# A nanobody against a lupin cupin domain

The binder covers a helical stretch of its target, along with neighbouring loops and parts of nearby strands, a surface that mixes charged and nonpolar side chains. The target is an (S)-ureidoglycine aminohydrolase cupin domain-containing protein from Lupinus, possibly just one domain of it.

Target sequence: MTISEINGVMIETQPPQSKLEMVGIKNWGVWESAPVKFTKTFTQAQVTAYIVEGKFNFTVEGNAETIELGVGDMANFPIDSIVTFDIIQPLKIRYLVEN

Starting nanobody (VHH), 118 residues: QVQLQESGGGLVQAGGSLRLSCAASGTTSGISIMGWYRQAPGKERELVAGISSGGRTNYADSVKSRFTISRDNAKNTVYLQMNSLKPEDTAVYYCAAHSDLGFDNHYWGQGTQVTVSS

Here is the predicted structure of the unmutated complex.
């Protein structure tokens, strides 16, 4: 388990089950996507994503580092972040939107 | 190390209310979420409610609208207000905290008994 940050994006690899339970993961939304590359600007809400299936890479504007996340990983994308996602395997996530 | 101290349990008649408290002490700066679990005789422990350091709450469906979790940041204390109590709410209630720092990431209190009689 590792917690890190890049330009405000918080990354937690393999959070323990106790944390997932306490954040209420089973009540989060579900989103699925085929492999695709796109850029999203988080203008009105932060989003936390937990990967159930698949994997993606992302790059945060202002930093050259590419981060790969896969099953069991979690990331929080704060308001005003600009993130390019490259979904490399069919993806299923649990997500939480917070204003 | 984080230590959690529960209080406020007891015996109450159905329809009554109780307020549980849990004070956190020690190295509390890394705590990202606190909450309450309960375990009734013969059942698995279940999450009751959680509250993040930013104040976001979540509840088990069985207690929504009857229980309210809150926190006092100055005292590092979380509360569980339990209203309209039912016999099926009878359980040992445990405070829990998750820390994003250190090697030990999850902490439990000793538990406080809540008994709801008809």

Numbering is sequential along each chain rather than by an antibody scheme. All structures and binding outcomes here are computed, not measured.

At the start, the binder's Ile33, Tyr37, Leu47, Ala96 and His106 gather around target Met22. Binder Arg56 pairs with target Glu98, and binder Asp100 with target Lys19. Every replacement is in the binder, and each design is compared with the incumbent, the best design so far.

## H98L

H98L is predicted to destabilize the complex. In CDR3, His98 rests against target Pro16 and Lys19, whereas the leucine design has no reliable pose. A flat, polar ring may suit this spot, but the contacts do not establish why.

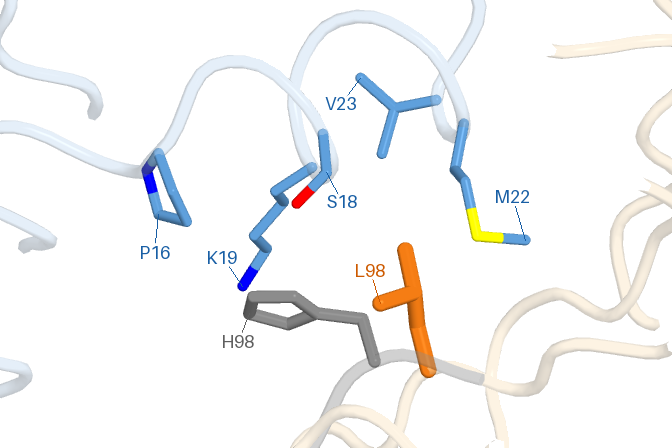
H98L beside target Pro16, Ser18, Lys19 and Met22, with the old side chain gray, the new one orange and target residues blue. Only one of the repeated predictions is pictured each time, with dashes for its possible hydrogen bonds; a bond that most other predictions lack is treated as absent in the text.

## M34V+H98L

Together, M34V+H98L are also predicted to destabilize the complex. Met34 in CDR1 only grazes target Met22. Shortening it does not rescue Leu98, and the binder's placement remains uncertain.

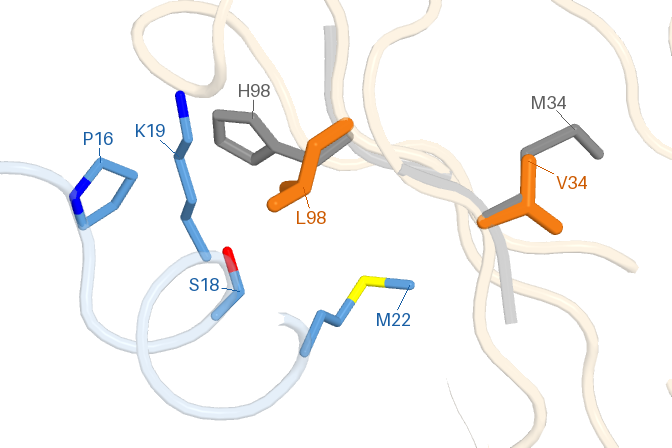
M34V+H98L overlaid on the earlier pose, near target Pro16, Lys19 and Met22.

## S32D+I33V

S32D+I33V is predicted to stabilize the complex greatly and becomes the incumbent. In CDR1, Ser32 only brushes target Lys19, but Asp32 forms a salt bridge with it, despite the like charge of target Glu12 nearby. Val33 keeps isoleucine's packing on target Met22 and Val23.

The pose shifts, and binder Asp100 gives up both its Lys19 bridge and its proximity to Glu12. Binder Tyr37 gains a hydrogen bond to the backbone of target Ser18, while binder Asn58 bonds to target Asn27 and the Glu21 backbone. The gain plausibly reflects this whole rearrangement and cannot be assigned to one replacement.

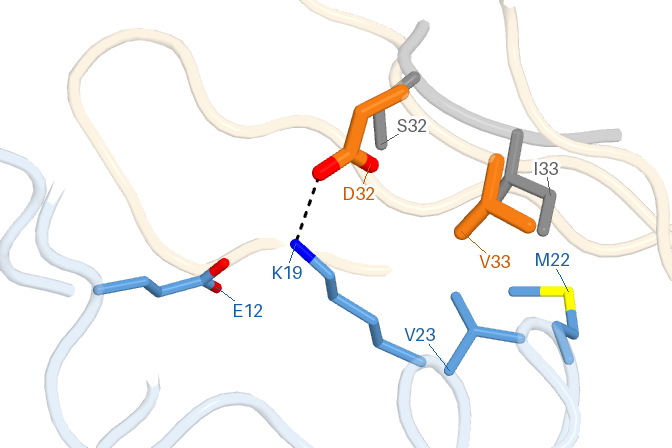
S32D+I33V with target Glu12, Lys19, Met22 and Val23.

## L101Q

The prediction for L101Q is a more stable complex, so it joins the incumbent. Neither side chain at this CDR3 position makes lasting contact with the target. Glutamine may suit an exposed site better, but the contacts offer no explanation.

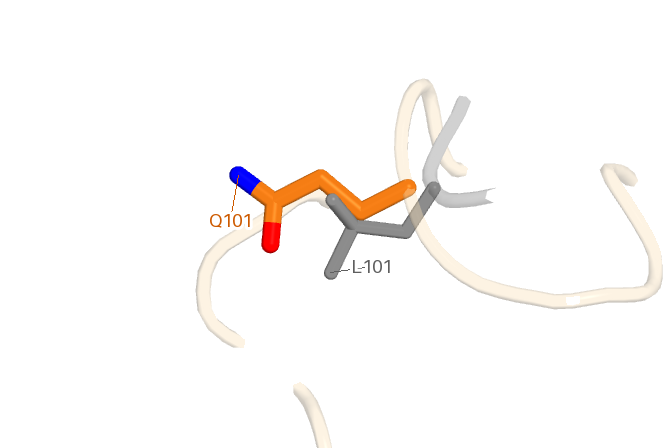
L101Q, with no target residue close enough to be drawn.

## G50N+D100R

G50N+D100R is predicted to destabilize the complex severely, leaving no dependable pose. Gly50 in CDR2 lies at the edge of target Met22, and Asp100 rests on target Ile3. Crowding at the first site or charge reversal at the second could be responsible.

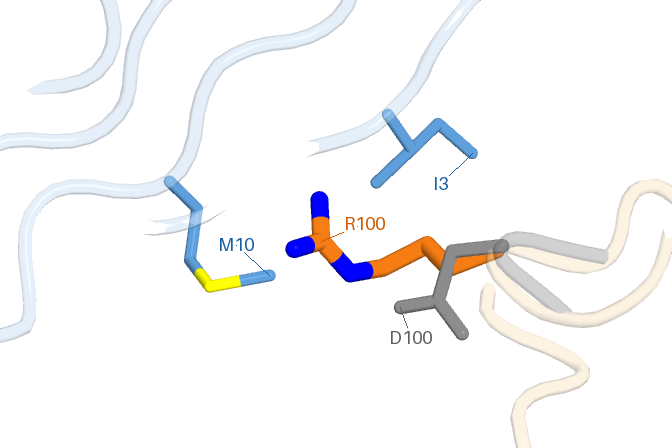
D100R overlaid on the earlier pose, near target Ile3 and Met10.

## D100E+N105F

With D100E+N105F, the predicted destabilization is large. The incumbent's Asp100 meets target Ile3, and its Asn105 meets target Met1 and Pro16. Both CDR3 side chains grow, and no trustworthy pose emerges to show which is at fault.

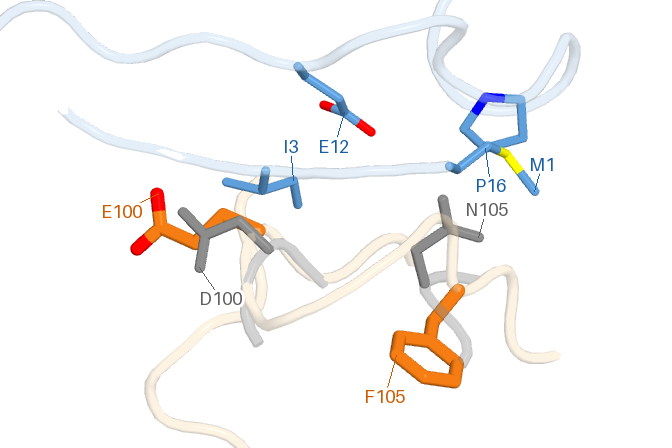
D100E+N105F overlaid on the earlier pose, with target Met1, Ile3, Glu12 and Pro16.

## D32E+N58K

D32E+N58K is predicted to destabilize the complex sharply. Asp32 bridges to target Lys19, while Asn58 in CDR2 lies on target Gly24 and bonds to Asn27 and the Glu21 backbone. Longer side chains may misplace these polar groups, though the new pose is too uncertain to tell.

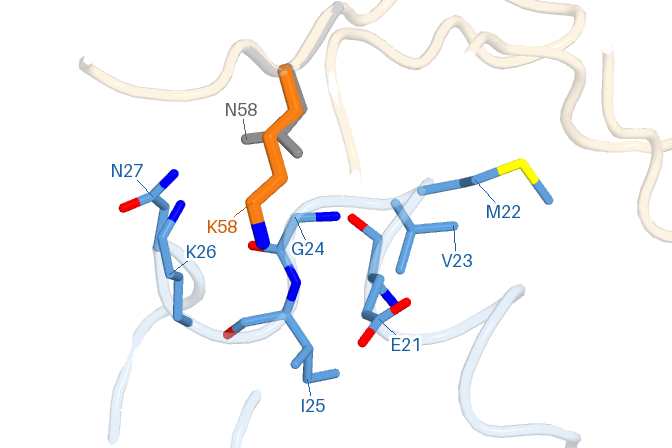
N58K overlaid on the earlier pose, near target Glu21, Gly24 and Asn27.

## D32G+D100G

A much less stable complex is predicted for D32G+D100G. Gly32 loses the salt bridge to target Lys19, and Gly100 scarcely reaches target Ile3. Binder His98 also loses a hydrogen bond to target Glu12. Lost side chains and looser loops probably outweigh a new bond from binder His106 to target Ser18.

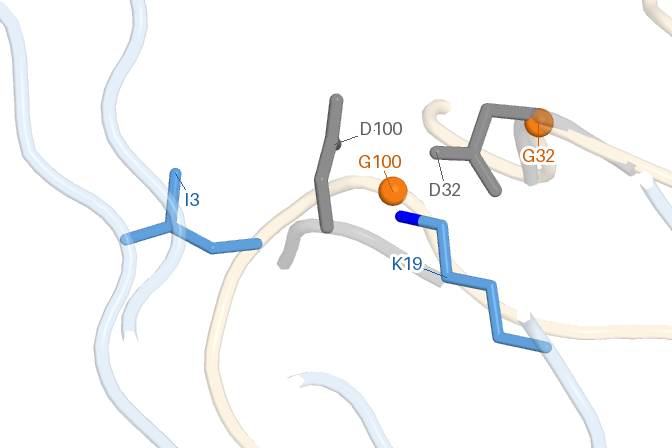
D32G+D100G with target Ile3 and Lys19.

## A97I+N105V

A97I+N105V is predicted to destabilize the complex substantially. Ala97 grazes target Met22 and Asn105 contacts target Met1 and Pro16, but neither new residue holds any contact. Binder His98 moves from target Glu12 and Pro16 to Ser18, suggesting that the branched side chains reshape CDR3.

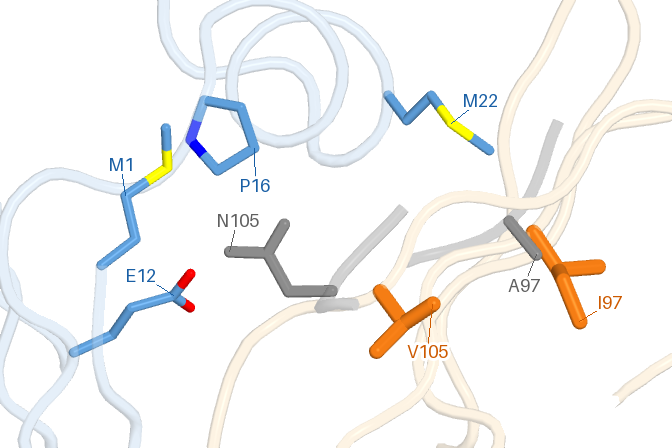
A97I+N105V with target Met1, Glu12, Pro16 and Met22.

## N58G+A96P

For N58G+A96P, the model predicts strong destabilization and finds no convincing pose. Glycine removes the amide that bonds to the target near Asn27. Proline constrains the base of CDR3, where Ala96 sits against target Met22. Either could account for the loss.

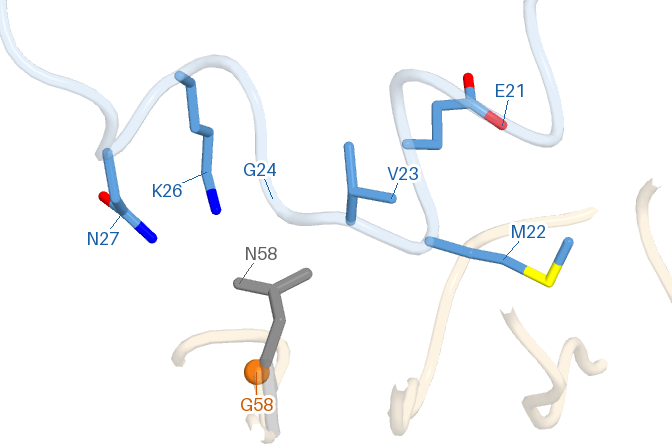
N58G overlaid on the earlier pose, near target Glu21, Gly24 and Asn27.

## N105R+H106N

N105R+H106N is predicted to stabilize the complex and is carried forward. Asn105 touches target Met1 and Pro16. Arg105 leaves Met1 but lies along Ile3, Glu12 and Pro16, forming a salt bridge with Glu12 and a hydrogen bond to the Thr13 backbone. Its long stem and charged tip appear well matched to this mixed patch. Asn106 keeps histidine's contact with target Pro16 and adds a bond to Ser18, so both replacements may contribute.

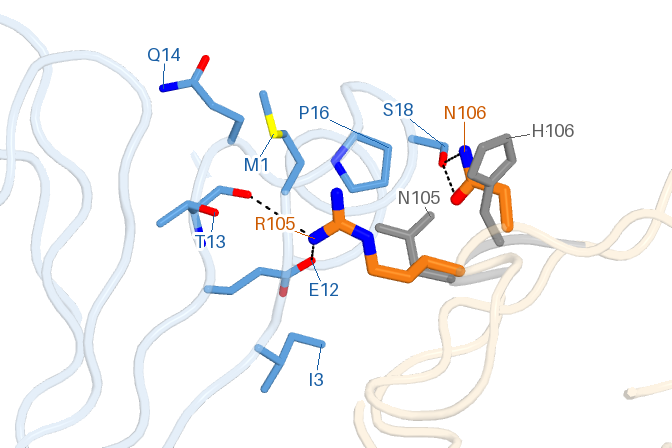
N105R+H106N with target Ile3, Glu12, Thr13, Pro16 and Ser18.

## S52T+D100L

S52T+D100L is predicted to leave the complex far less stable. Ser52 in CDR2 has no lasting contact, and threonine only skims target Val23. Position 100 moves from target Ile3 to Glu12, a poor chemical partner for leucine. Binder Asn58 also loses its bond to target Asn27.

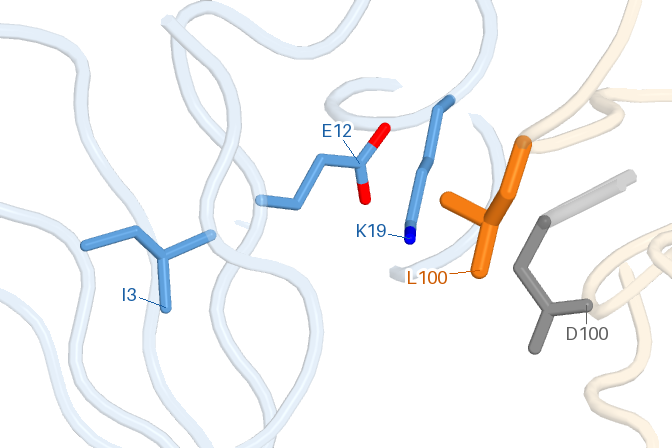
D100L with target Ile3, Glu12 and Lys19.

## D100L

On its own, D100L is predicted to destabilize the complex heavily, so S52T is not needed for a large loss. Leucine lies on target Ile3 as aspartate does, a seemingly good nonpolar match. Yet hydrogen bonds vanish from binder His98 to target Glu12 and from binder Asn58 to target Asn27. Asp100 may therefore help position the loop in a way its direct contact does not reveal.

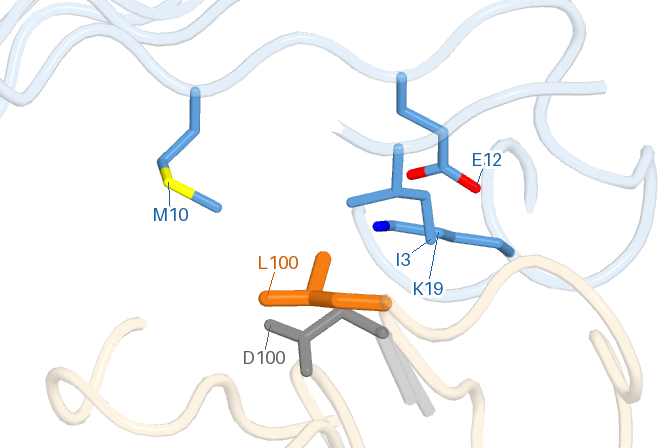
D100L with target Ile3, Met10, Glu12 and Lys19.

## G50S+I51V

Major destabilization is predicted for G50S+I51V. Both original CDR2 residues just brush target Met22. Ser50 also brushes Val23, while Val51 withdraws. The pose shifts, and binder Tyr37 trades its bonds to target Glu21 and the Ser18 backbone for bonds to the backbones of Glu21 and Met22. Even a small side chain at position 50 may unseat the helix, though I51V could share the blame.

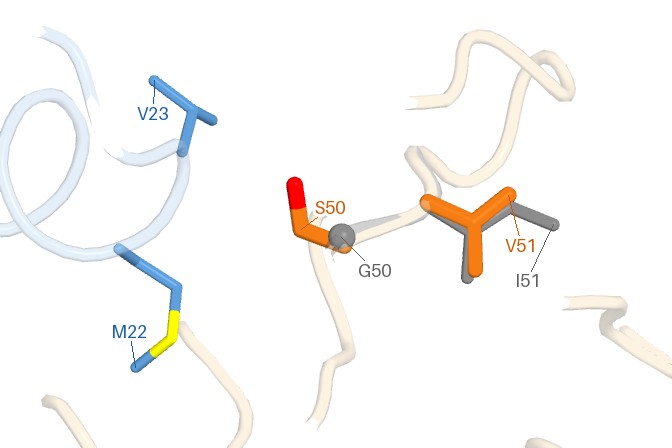
G50S+I51V near target Met22 and Val23, with the old binder overlaid on the new pose.

## R105S

R105S is predicted to destabilize the complex. Serine only grazes target Pro16, giving up arginine's packing, its Glu12 salt bridge and its bond to the Thr13 backbone. This single replacement supports a contribution from Arg105 itself, probably through both reach and charge.

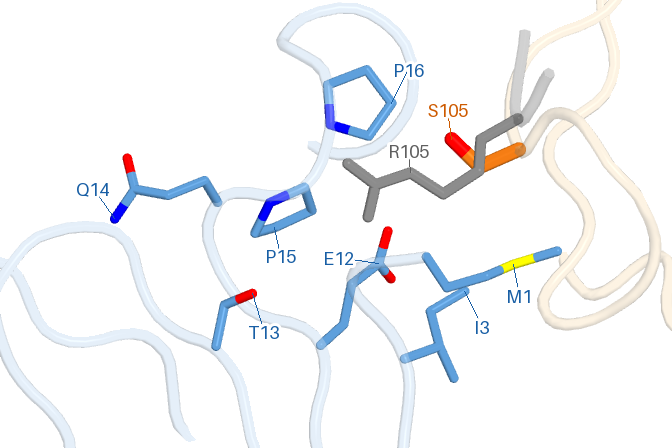
R105S with target Ile3, Glu12, Thr13 and Pro16.

## D32L

D32L alone is predicted to destabilize the complex markedly. Leucine removes the like-charge pairing with target Glu12 but cannot bridge to Lys19, and it hardly touches either. Binder Arg105 also loses its packing on Glu12 and its bond to the target's Thr13 backbone. Aspartate's attraction to Lys19 seems worth the nearby repulsion.

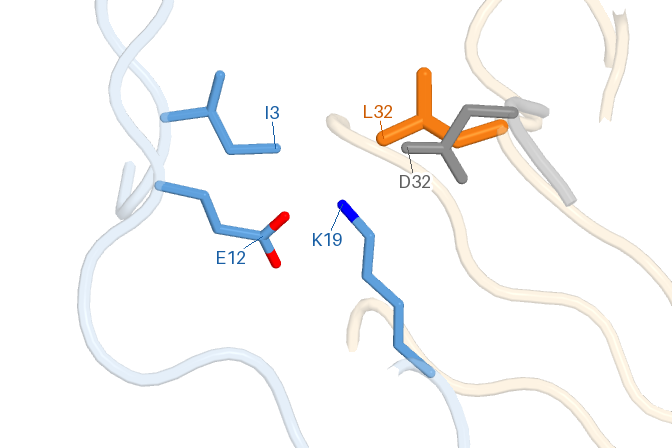
D32L with target Ile3, Glu12 and Lys19.

## H98I+D100W

The pair H98I+D100W is predicted to destabilize the complex. Ile98 extends histidine's packing on target Pro16 and Lys19 to Ser18 and Met22, but cannot bond to Glu12. Trp100 stays on target Ile3. Binder Tyr37 loses its bond to the Ser18 backbone, and binder Arg105 approaches the like-charged Lys19. The added packing apparently fails to repay these polar costs.

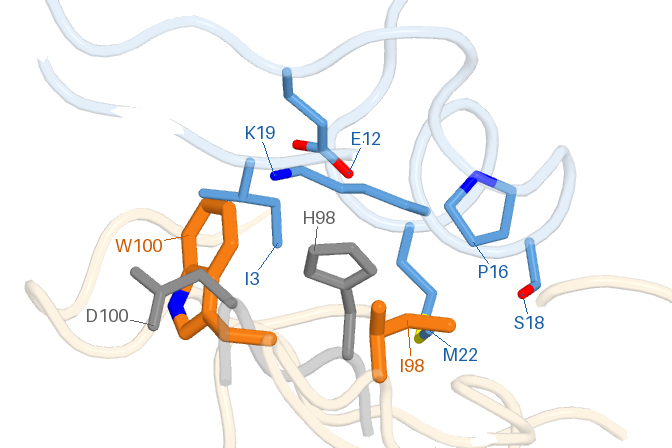
H98I+D100W with target Ile3, Glu12, Pro16, Ser18, Lys19 and Met22.

## N58I

A large destabilization is predicted for N58I, and no credible pose remains. Isoleucine cannot reproduce asparagine's hydrogen bonds to target Asn27 and the Glu21 backbone. The result suggests that this site needs a compact amide, consistent with the paired lysine and glycine designs.

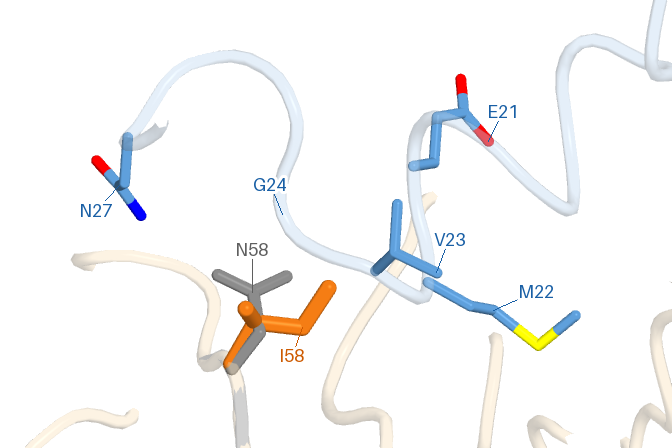
N58I overlaid on the earlier pose, near target Glu21, Gly24 and Asn27.

## G35E+R56S

G35E+R56S is predicted to destabilize the complex profoundly, with the binder's position unresolved. Glutamate adds bulk and charge where Gly35 in CDR1 borders target Met22. Serine is too short to keep CDR2 Arg56's packing on target Leu96 or its salt bridge to Glu98. The two effects cannot be separated.

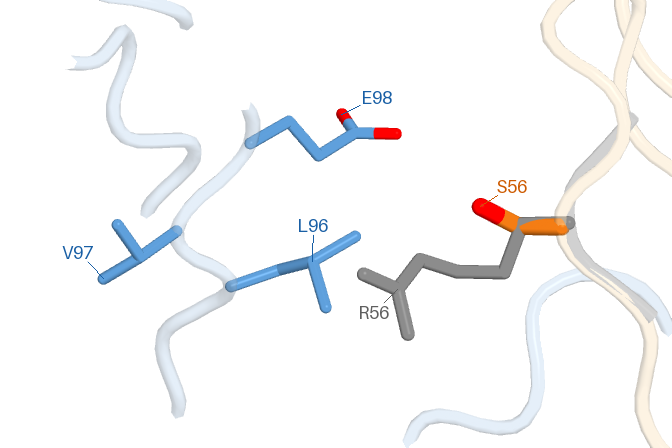
R56S overlaid on the earlier pose, with target Leu96, Val97 and Glu98.

## The final design

The best design carries S32D+I33V+L101Q+N105R+H106N. It is predicted to form a far more stable complex than the start, and its interface is modelled with confidence.

Final sequence: QVQLQESGGGLVQAGGSLRLSCAASGTTSGIDVMGWYRQAPGKERELVAGISSGGRTNYADSVKSRFTISRDNAKNTVYLQMNSLKPEDTAVYYCAAHSDQGFDRNYWGQGTQVTVSS

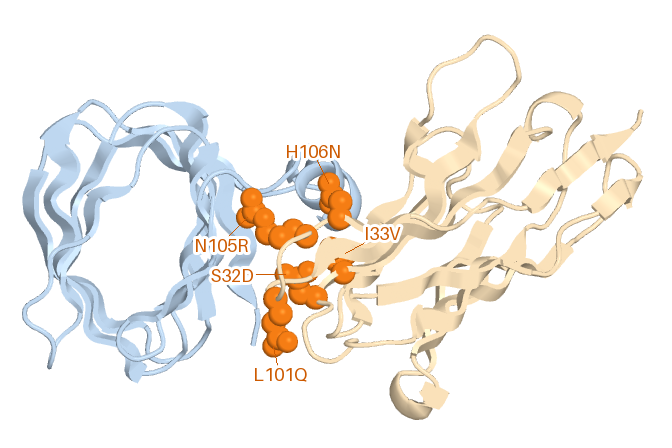
The whole final complex, with the target pale blue, the binder pale orange and the side chains that differ from the start as orange spheres.

## What this target wants from a binder

The predictions favor a nonpolar cradle for target Met22, formed by binder Val33, Tyr37, Leu47 and Ala96, with glycine kept at nearby positions 35 and 50. Around it they favor complementary charges: binder Asp32 for target Lys19, Arg105 for Glu12, and Arg56 for Glu98, although Arg56 is never tested alone.

Hydrogen bonds complete the modelled fit. Binder Asn58 reaches target Asn27 and the Glu21 backbone, Tyr37 reaches Glu21 and the Ser18 backbone, His98 reaches Glu12, and Asn106 reaches Ser18. The predictions also favor keeping Asp100 and placing glutamine at 101, for reasons their direct contacts leave unclear.

They disfavor nonpolar replacements at binder positions 32, 58, 98 and 100, even where packing is kept or extended. Shortening Arg105 is also disfavored and, less certainly, so is crowding target Met22.